# Editing an antibody against a TusA-related sulfurtransferase

A loop tyrosine, followed directly by a cysteine and a proline, is the most distinctive residue of this site on a TusA-related sulfurtransferase from Aquificota. Around it lie helical surfaces and several acidic side chains. The binder is an antibody Fv, and each design is made from the running best and compared with it. All structures and outcomes come from computation, not from experiment.

The target sequence is: MAENLENINPDIVHDATGTYCPIPITELAKVVKQAKTGQIIELQADDEGAIQDVPAWCETTGNEYLGYIDEDGLLRFFVRKTQE

The starting antibody is: VH: QVQLVQSGGEVKKPGASVKVSCKASGYTSTRDATSWVRQAPGQGLEWMGWIRLYNGITNYEQKFQGRVTMTTDTSTGTAYMELRSLTSDDTAVYYCARPLGGGRGGVGSPGFAVWGQGTTVTVSS VL: DIQLTQSPDSLAVSLGERATINCKSSQSLFFIYSGRNFLAWYQQKPGQPPKLLIYWASTRQSGVPDRFSGSGSGTDFTLTISSLQAEDVAVYYCQQAWSLPLTFGGGTKVDIK

Numbering is sequential along each chain rather than by an antibody scheme. Antibody residues are labelled heavy or light, and unlabelled residues belong to the target.

## Heavy G to R at position 103

The first design changes G to R at position 103, in heavy CDR3, where the glycine only grazes Y20. With this variant, binding is expected to stay level with the running best, so the start is retained. The arginine finds no lasting partner, which probably explains its neutrality.

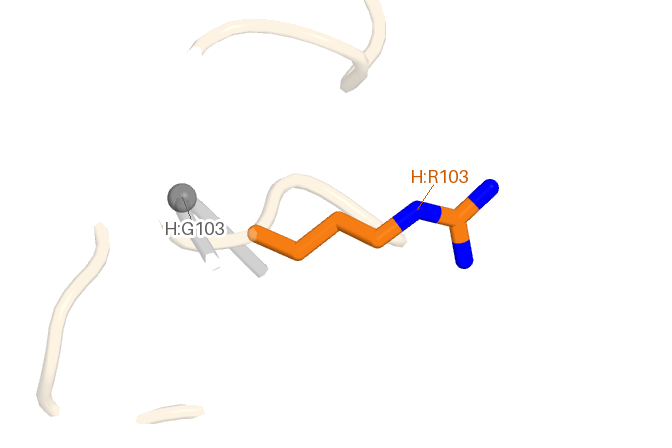
Heavy G to R at position 103, with the old residue in gray and the new in orange; target residues, blue in the close-ups, are too distant to appear here. Here and below, any dashes link polar atoms that lie close in one sampled model; the text follows the consensus of the predictions, so the two can differ.

## Heavy S to T at position 109, light F to N at 31 and F to Y at 38

Heavy S109 brushes Y20. Light F31 and light F38 both rest against C21 and P22, and the former also reaches I25 and D53. According to the model, replacing them with threonine, asparagine and tyrosine, respectively, likely diminishes binding greatly. No reliable complex emerges. Losing the ring at light 31 is a plausible cause, but the edits are not separated.

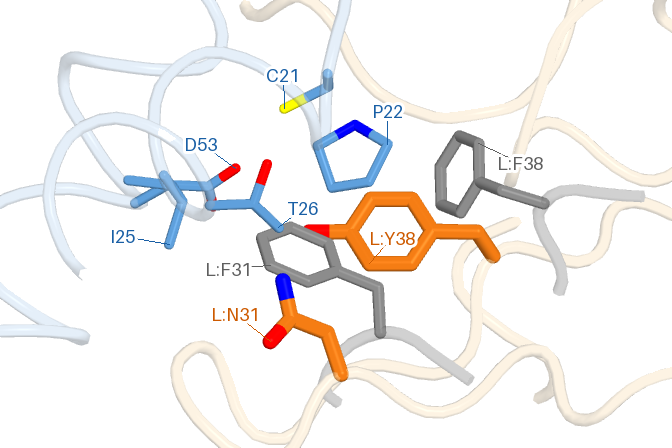
Light F to N at position 31 and F to Y at 38, with target C21, P22, I25 and D53.

## Heavy R to P at position 52

Proline replaces heavy R52, a CDR2 residue that lies against G18. The edit makes predicted binding much weaker, and the antibody can no longer be placed with confidence. Proline lacks the reach of arginine and restricts the backbone, either of which could be responsible.

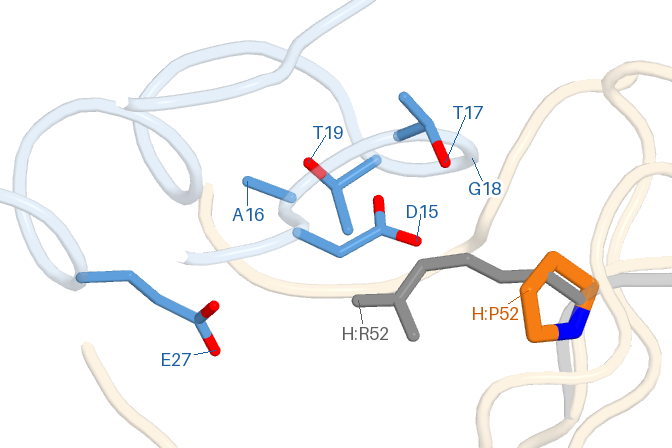
Heavy R to P at position 52, overlaid on the earlier pose near target T17, G18 and T19.

## Heavy N to Y at position 55

Heavy N55, also in CDR2, has no persistent target contact. Once it becomes tyrosine, binding is expected to fall far below that of the running best. The model settles on no dependable arrangement. Contacts do not explain the loss, although the asparagine may help to shape its loop.

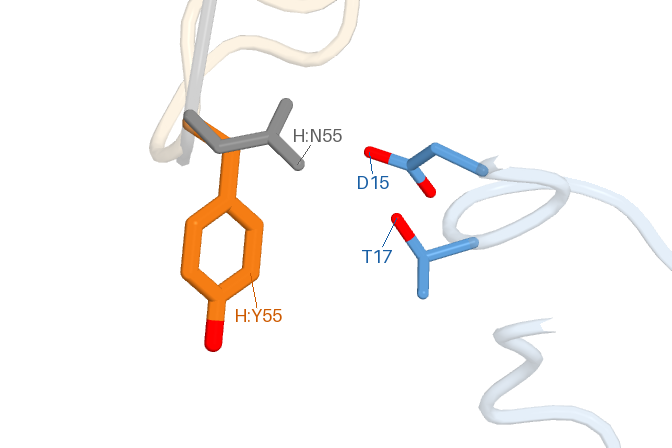
Heavy N to Y at position 55, overlaid on the earlier pose beside target D15 and T17.

## Heavy N to R at position 55 and G to Y at 105, light F to R at 31

Arginines replace heavy N55 and light F31, the ring covering C21, P22, I25 and D53, while tyrosine replaces heavy G105, which skims D47 and E48. The model suggests that these edits sharply diminish binding. The resulting geometry is uncertain. A charge may suit the largely nonpolar patch under light 31 poorly, but either heavy edit could contribute.

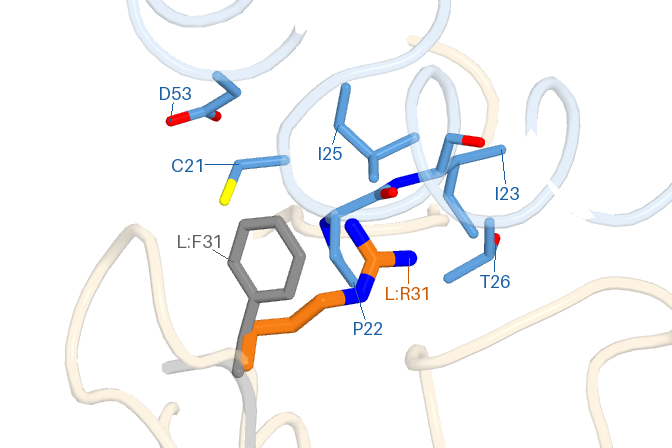
Light F to R at position 31, overlaid on the earlier pose with target C21, P22, I25 and D53.

## Light Y to N at position 33, A to S at 97 and S to D at 99

Light Y33 lies on the helical residues A56 and W57 and hydrogen bonds to T60. Light A97 sits marginally against P22 and I23, and light S99 against I23, T26 and K30. Substituting asparagine, serine and aspartate, respectively, makes predicted binding far weaker. No trustworthy placement remains. Uncovering W57 may matter, though no single edit can be blamed.

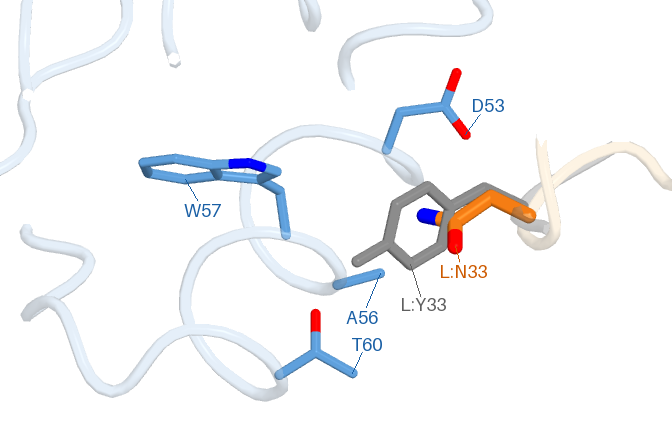
Light Y to N at position 33, overlaid on the earlier pose with target A56, W57 and T60.

## Heavy I to K at position 57

This design changes I to K at position 57 of heavy CDR2, where the isoleucine makes no stable target contact. Binding is expected to increase, and the design becomes the running best. The lysine forms a salt bridge with D15, on a target strand, suggesting that its length and charge recruit a carboxylate that isoleucine cannot use.

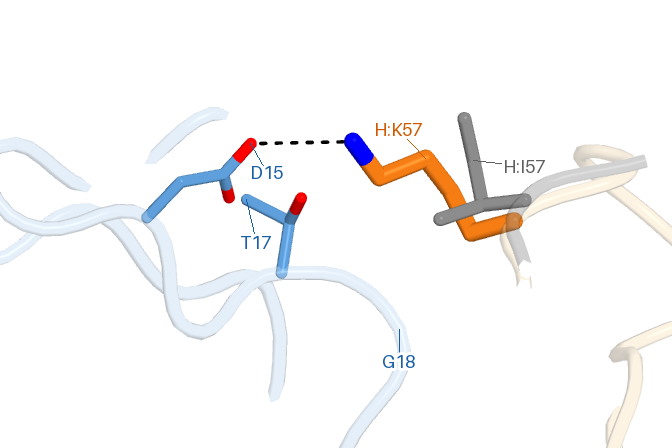
Heavy I to K at position 57, with target D15, T17 and G18.

## Light W to F at position 98

Phenylalanine replaces light W98, which sits in CDR3 against P22 and T26 and hydrogen bonds to T26 through its backbone. From what the model says, the edit likely enhances binding, and it is carried forward with heavy K57. Those contacts survive, and light S99 gains a hydrogen bond to K30. The smaller ring may let the loop settle better against the helix.

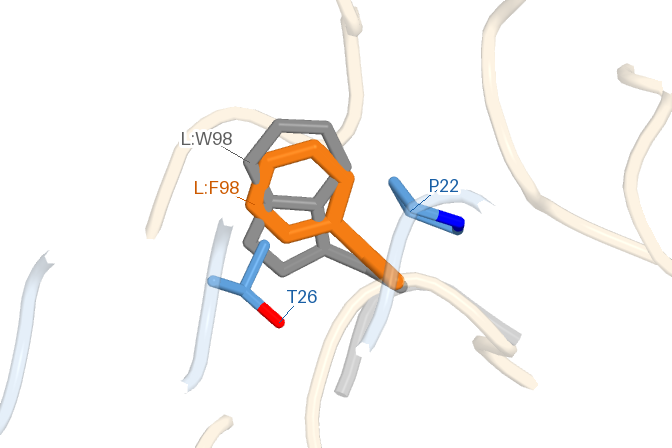
Light W to F at position 98, with target P22 and T26.

## Light A to W at position 97

Light A97, only in glancing contact with P22 and I23, becomes tryptophan. This makes modelled binding weaker. The large ring engages those residues no better, and the antibody shifts. Heavy R52 and heavy N55 gain hydrogen bonds to D15, but heavy R52 loses those to the G18 and T19 backbone, and heavy A33 loses its bond to Y20. The bulk apparently disturbs the fit around the tyrosine loop.

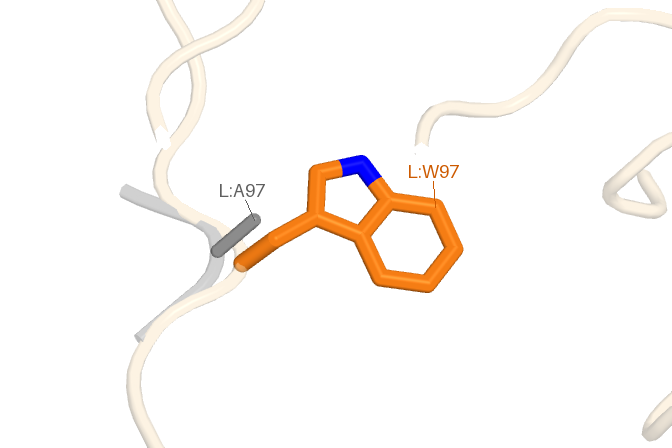
Light A to W at position 97, with no target residue near enough to be drawn.

## Light F to D at position 98

Aspartate replaces light F98, the ring resting on P22 and T26. For this variant, binding is expected to decrease steeply relative to the running best. The backbone bond to T26 persists, but the packing disappears, as does the bond from light S99 to K30. A short, charged side chain evidently cannot supply the surface that a ring offers proline.

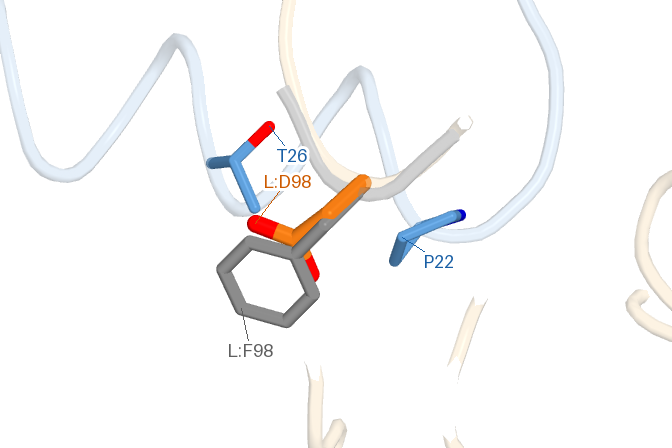
Light F to D at position 98, with target P22 and T26.

## Light S to D at position 99

Light S99, which hydrogen bonds to K30, becomes aspartate. The model indicates that this likely diminishes binding. The aspartate forms a salt bridge with K30 and a hydrogen bond to T26, yet light F98 loses its backbone bond to T26, and heavy R52 its bond to G18 and packing on T19. The new charge pair seems to cost more than it returns.

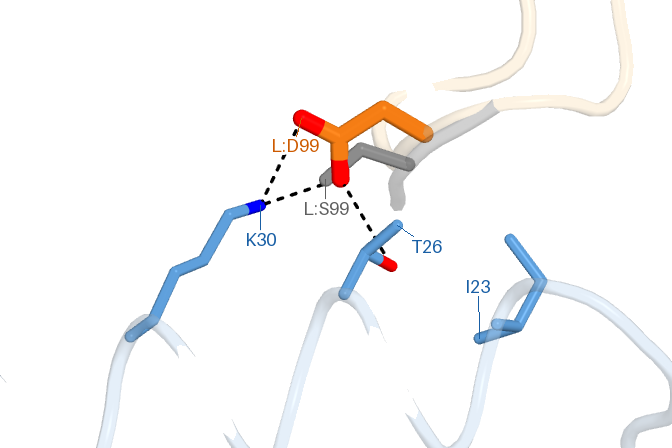
Light S to D at position 99, with target I23, T26 and K30.

## Heavy A to D at position 33

Heavy A33, in CDR1, nestles against Y20 and hydrogen bonds to it through the backbone. Changing it to aspartate makes predicted binding much weaker. The new residue meets G18 instead of Y20, and heavy R52 loses its bonds to the G18 and T19 backbone. There is probably too little room here for a carboxylate.

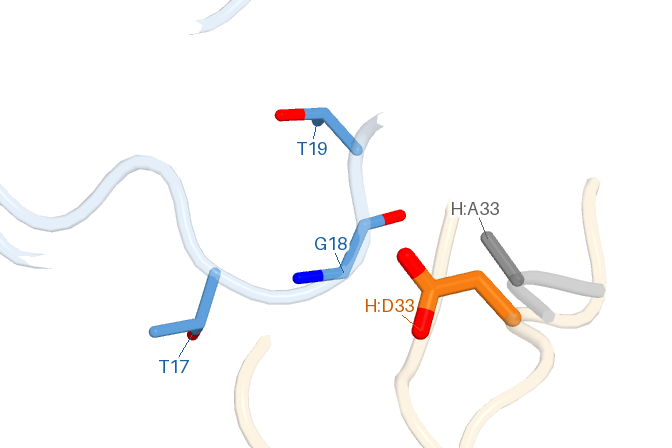
Heavy A to D at position 33, with target T17, G18 and T19.

## Light F to L at position 98, S to D at 99 and L to D at 100

Light F98 covers P22 and T26, light S99 bonds to K30, and light L100 leans on I23 while its backbone also bonds to K30. Once they become leucine and two aspartates, binding is expected to drop substantially. The model finds no convincing complex. Stripping nonpolar cover from P22 and I23 is a likely reason, though the individual contributions are unknown.

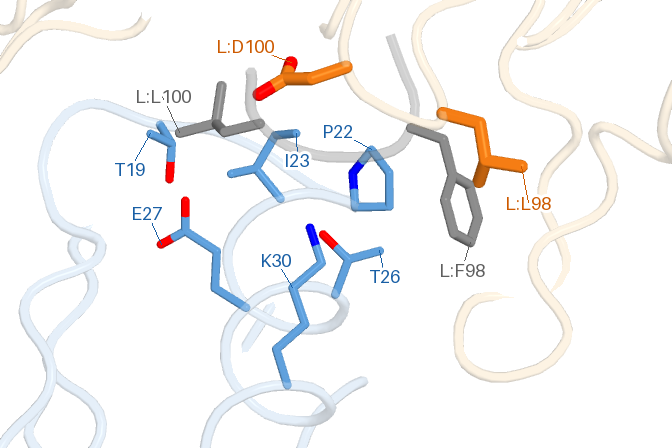
Light F to L at position 98 and L to D at 100, with target P22, I23, T26 and K30.

## Heavy D to N at position 32, R to K at 104 and G to Y at 105

Heavy D32 grazes Y20, heavy R104 forms a salt bridge with E48, and the backbone of heavy G105 bonds to D47. In the model, exchanging them for asparagine, lysine and tyrosine likely diminishes binding. The lysine and tyrosine meet G73, and the tyrosine also lies against E48 and bonds to D70. These gains apparently fail to offset the original polar contacts and the loss of Y20 contacts from heavy A33 and heavy R52.

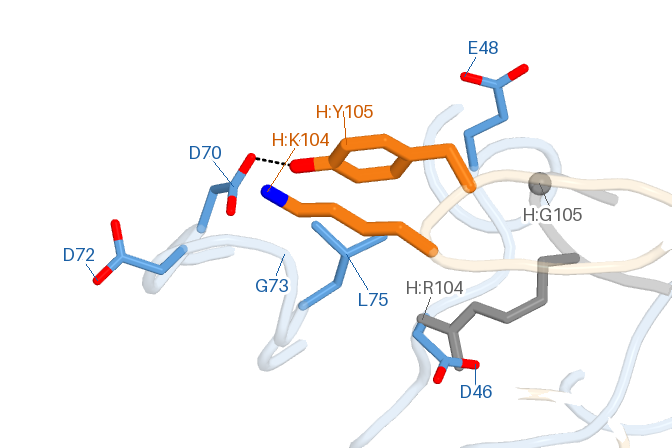
Heavy R to K at position 104 and G to Y at 105, with target D46, E48, D70 and G73.

## Light F to Y at position 98

This edit adds a hydroxyl to light F98, over P22 and T26. It makes predicted binding essentially no different, so phenylalanine stays. Tyrosine keeps the same packing and backbone bond, which suggests that the shared ring does the work.

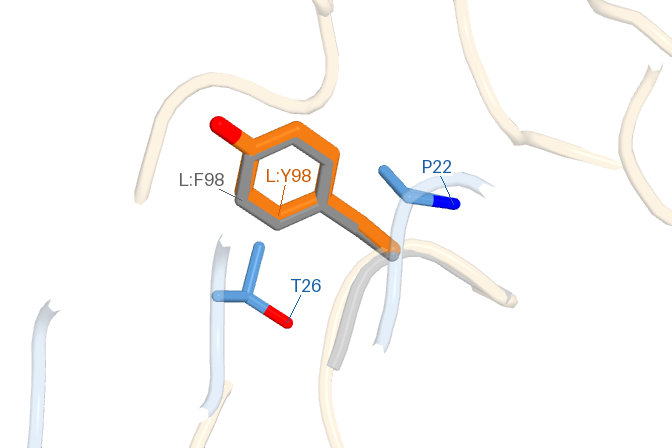
Light F to Y at position 98, with target P22 and T26.

## Heavy R to K at position 31 and S to M at 109, light Y to F at 33

The backbone of heavy R31 bonds to Y20, heavy S109 skims Y20 and C21, and light Y33 covers A56 and W57 while bonding to T60. With lysine, methionine and phenylalanine in their respective places, binding is expected to increase, and all three edits enter the running best.

Heavy M109 presses against Y20, which heavy K31 only brushes, and light F33 keeps its packing without the T60 bond. Heavy W50 gains contact with I23 and heavy R104 bonds to the T19 backbone, while heavy R52 releases T19 and D46. Better nonpolar enclosure of Y20 may underlie the gain, but no edit is tested alone.

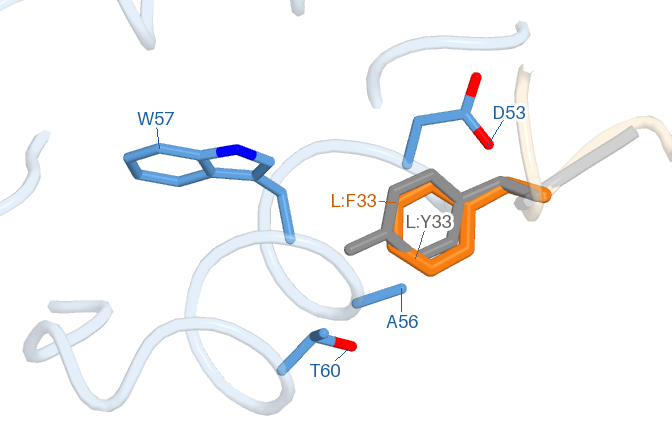
Light Y to F at position 33, with target D53, A56, W57 and T60.

## Light F to L at position 31

Leucine replaces light F31, the CDR1 ring spanning C21, P22, I25 and D53. By the model's account, this likely diminishes binding severely. Leucine reaches only P22, and new contacts from heavy D32 to Y20 and heavy R52 to D46 do not compensate. Hydrophobicity alone seems insufficient where a broad, flat ring can bridge loop and helices.

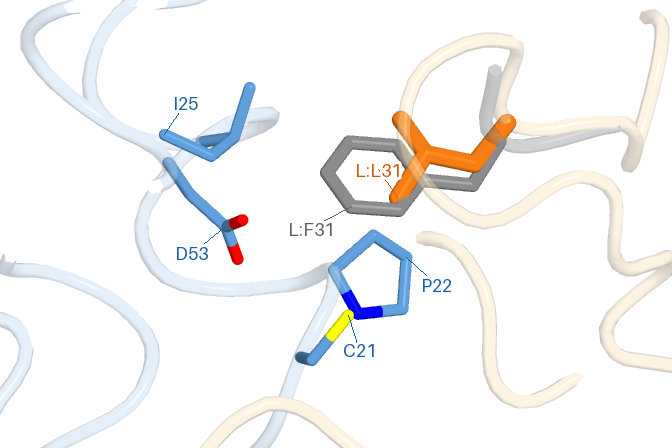
Light F to L at position 31, with target C21, P22, I25 and D53.

## Light A to L at position 97

Light A97, at the fringe of P22 and I23, becomes leucine. The edit leaves computed binding about the same and is not kept. Leucine remains peripheral. Heavy M109 gains a backbone bond with C21, while heavy W50 loses I23 and heavy R104 its bond to T19. These changes may cancel, and the position seems to tolerate moderate bulk, though not tryptophan.

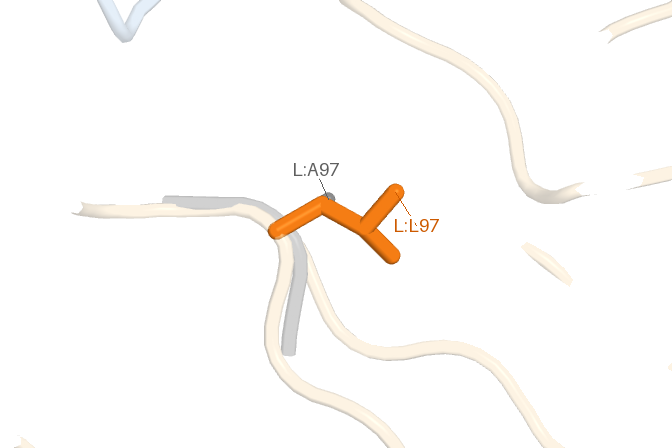
Light A to L at position 97, with no target residue close enough to appear.

## The resulting antibody

The best design overall carries heavy R to K at position 31, I to K at 57 and S to M at 109, with light Y to F at 33 and W to F at 98. It is predicted to bind far better than the start, through a confidently modelled interface.

Its sequence is: VH: QVQLVQSGGEVKKPGASVKVSCKASGYTSTKDATSWVRQAPGQGLEWMGWIRLYNGKTNYEQKFQGRVTMTTDTSTGTAYMELRSLTSDDTAVYYCARPLGGGRGGVGMPGFAVWGQGTTVTVSS VL: DIQLTQSPDSLAVSLGERATINCKSSQSLFFIFSGRNFLAWYQQKPGQPPKLLIYWASTRQSGVPDRFSGSGSGTDFTLTISSLQAEDVAVYYCQQAFSLPLTFGGGTKVDIK

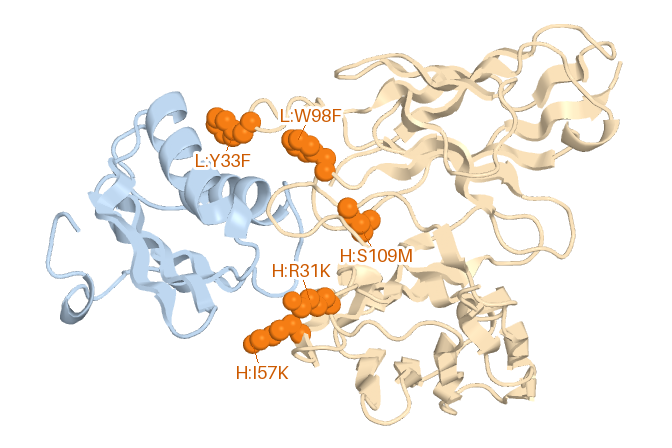
The whole final complex, with the target in pale blue, the antibody in pale orange and the side chains that differ from the start as orange spheres.

## What the predictions favor

On the light chain, the predictions favor aromatic cover over P22 and the adjoining helices. Light 31 prefers phenylalanine to leucine, and light 98 prefers phenylalanine or tyrosine to tryptophan and especially to aspartate. Light F38 on C21 and P22, a ring at light 33 on W57, and light L100 on I23 complete this surface, although these positions are only edited in combination. Serine suits light 99, opposite K30.

On the heavy chain, they favor enclosing Y20 with a small residue at heavy 33, alongside heavy W50, heavy R104 and heavy M109. Positive side chains suit the acidic rim, where heavy K57 pairs with D15 and heavy R104 with D46, though only the lysine's benefit is isolated. The backbones of heavy G105 and heavy G106 bond to D47.

The predictions disfavor aspartate at heavy 33, light 98 or light 99, proline in place of heavy R52, and large rings at heavy 55 or light 97, even though those two positions make little direct contact. A new salt bridge appears worthwhile when it leaves the surrounding packing and backbone hydrogen bonds intact.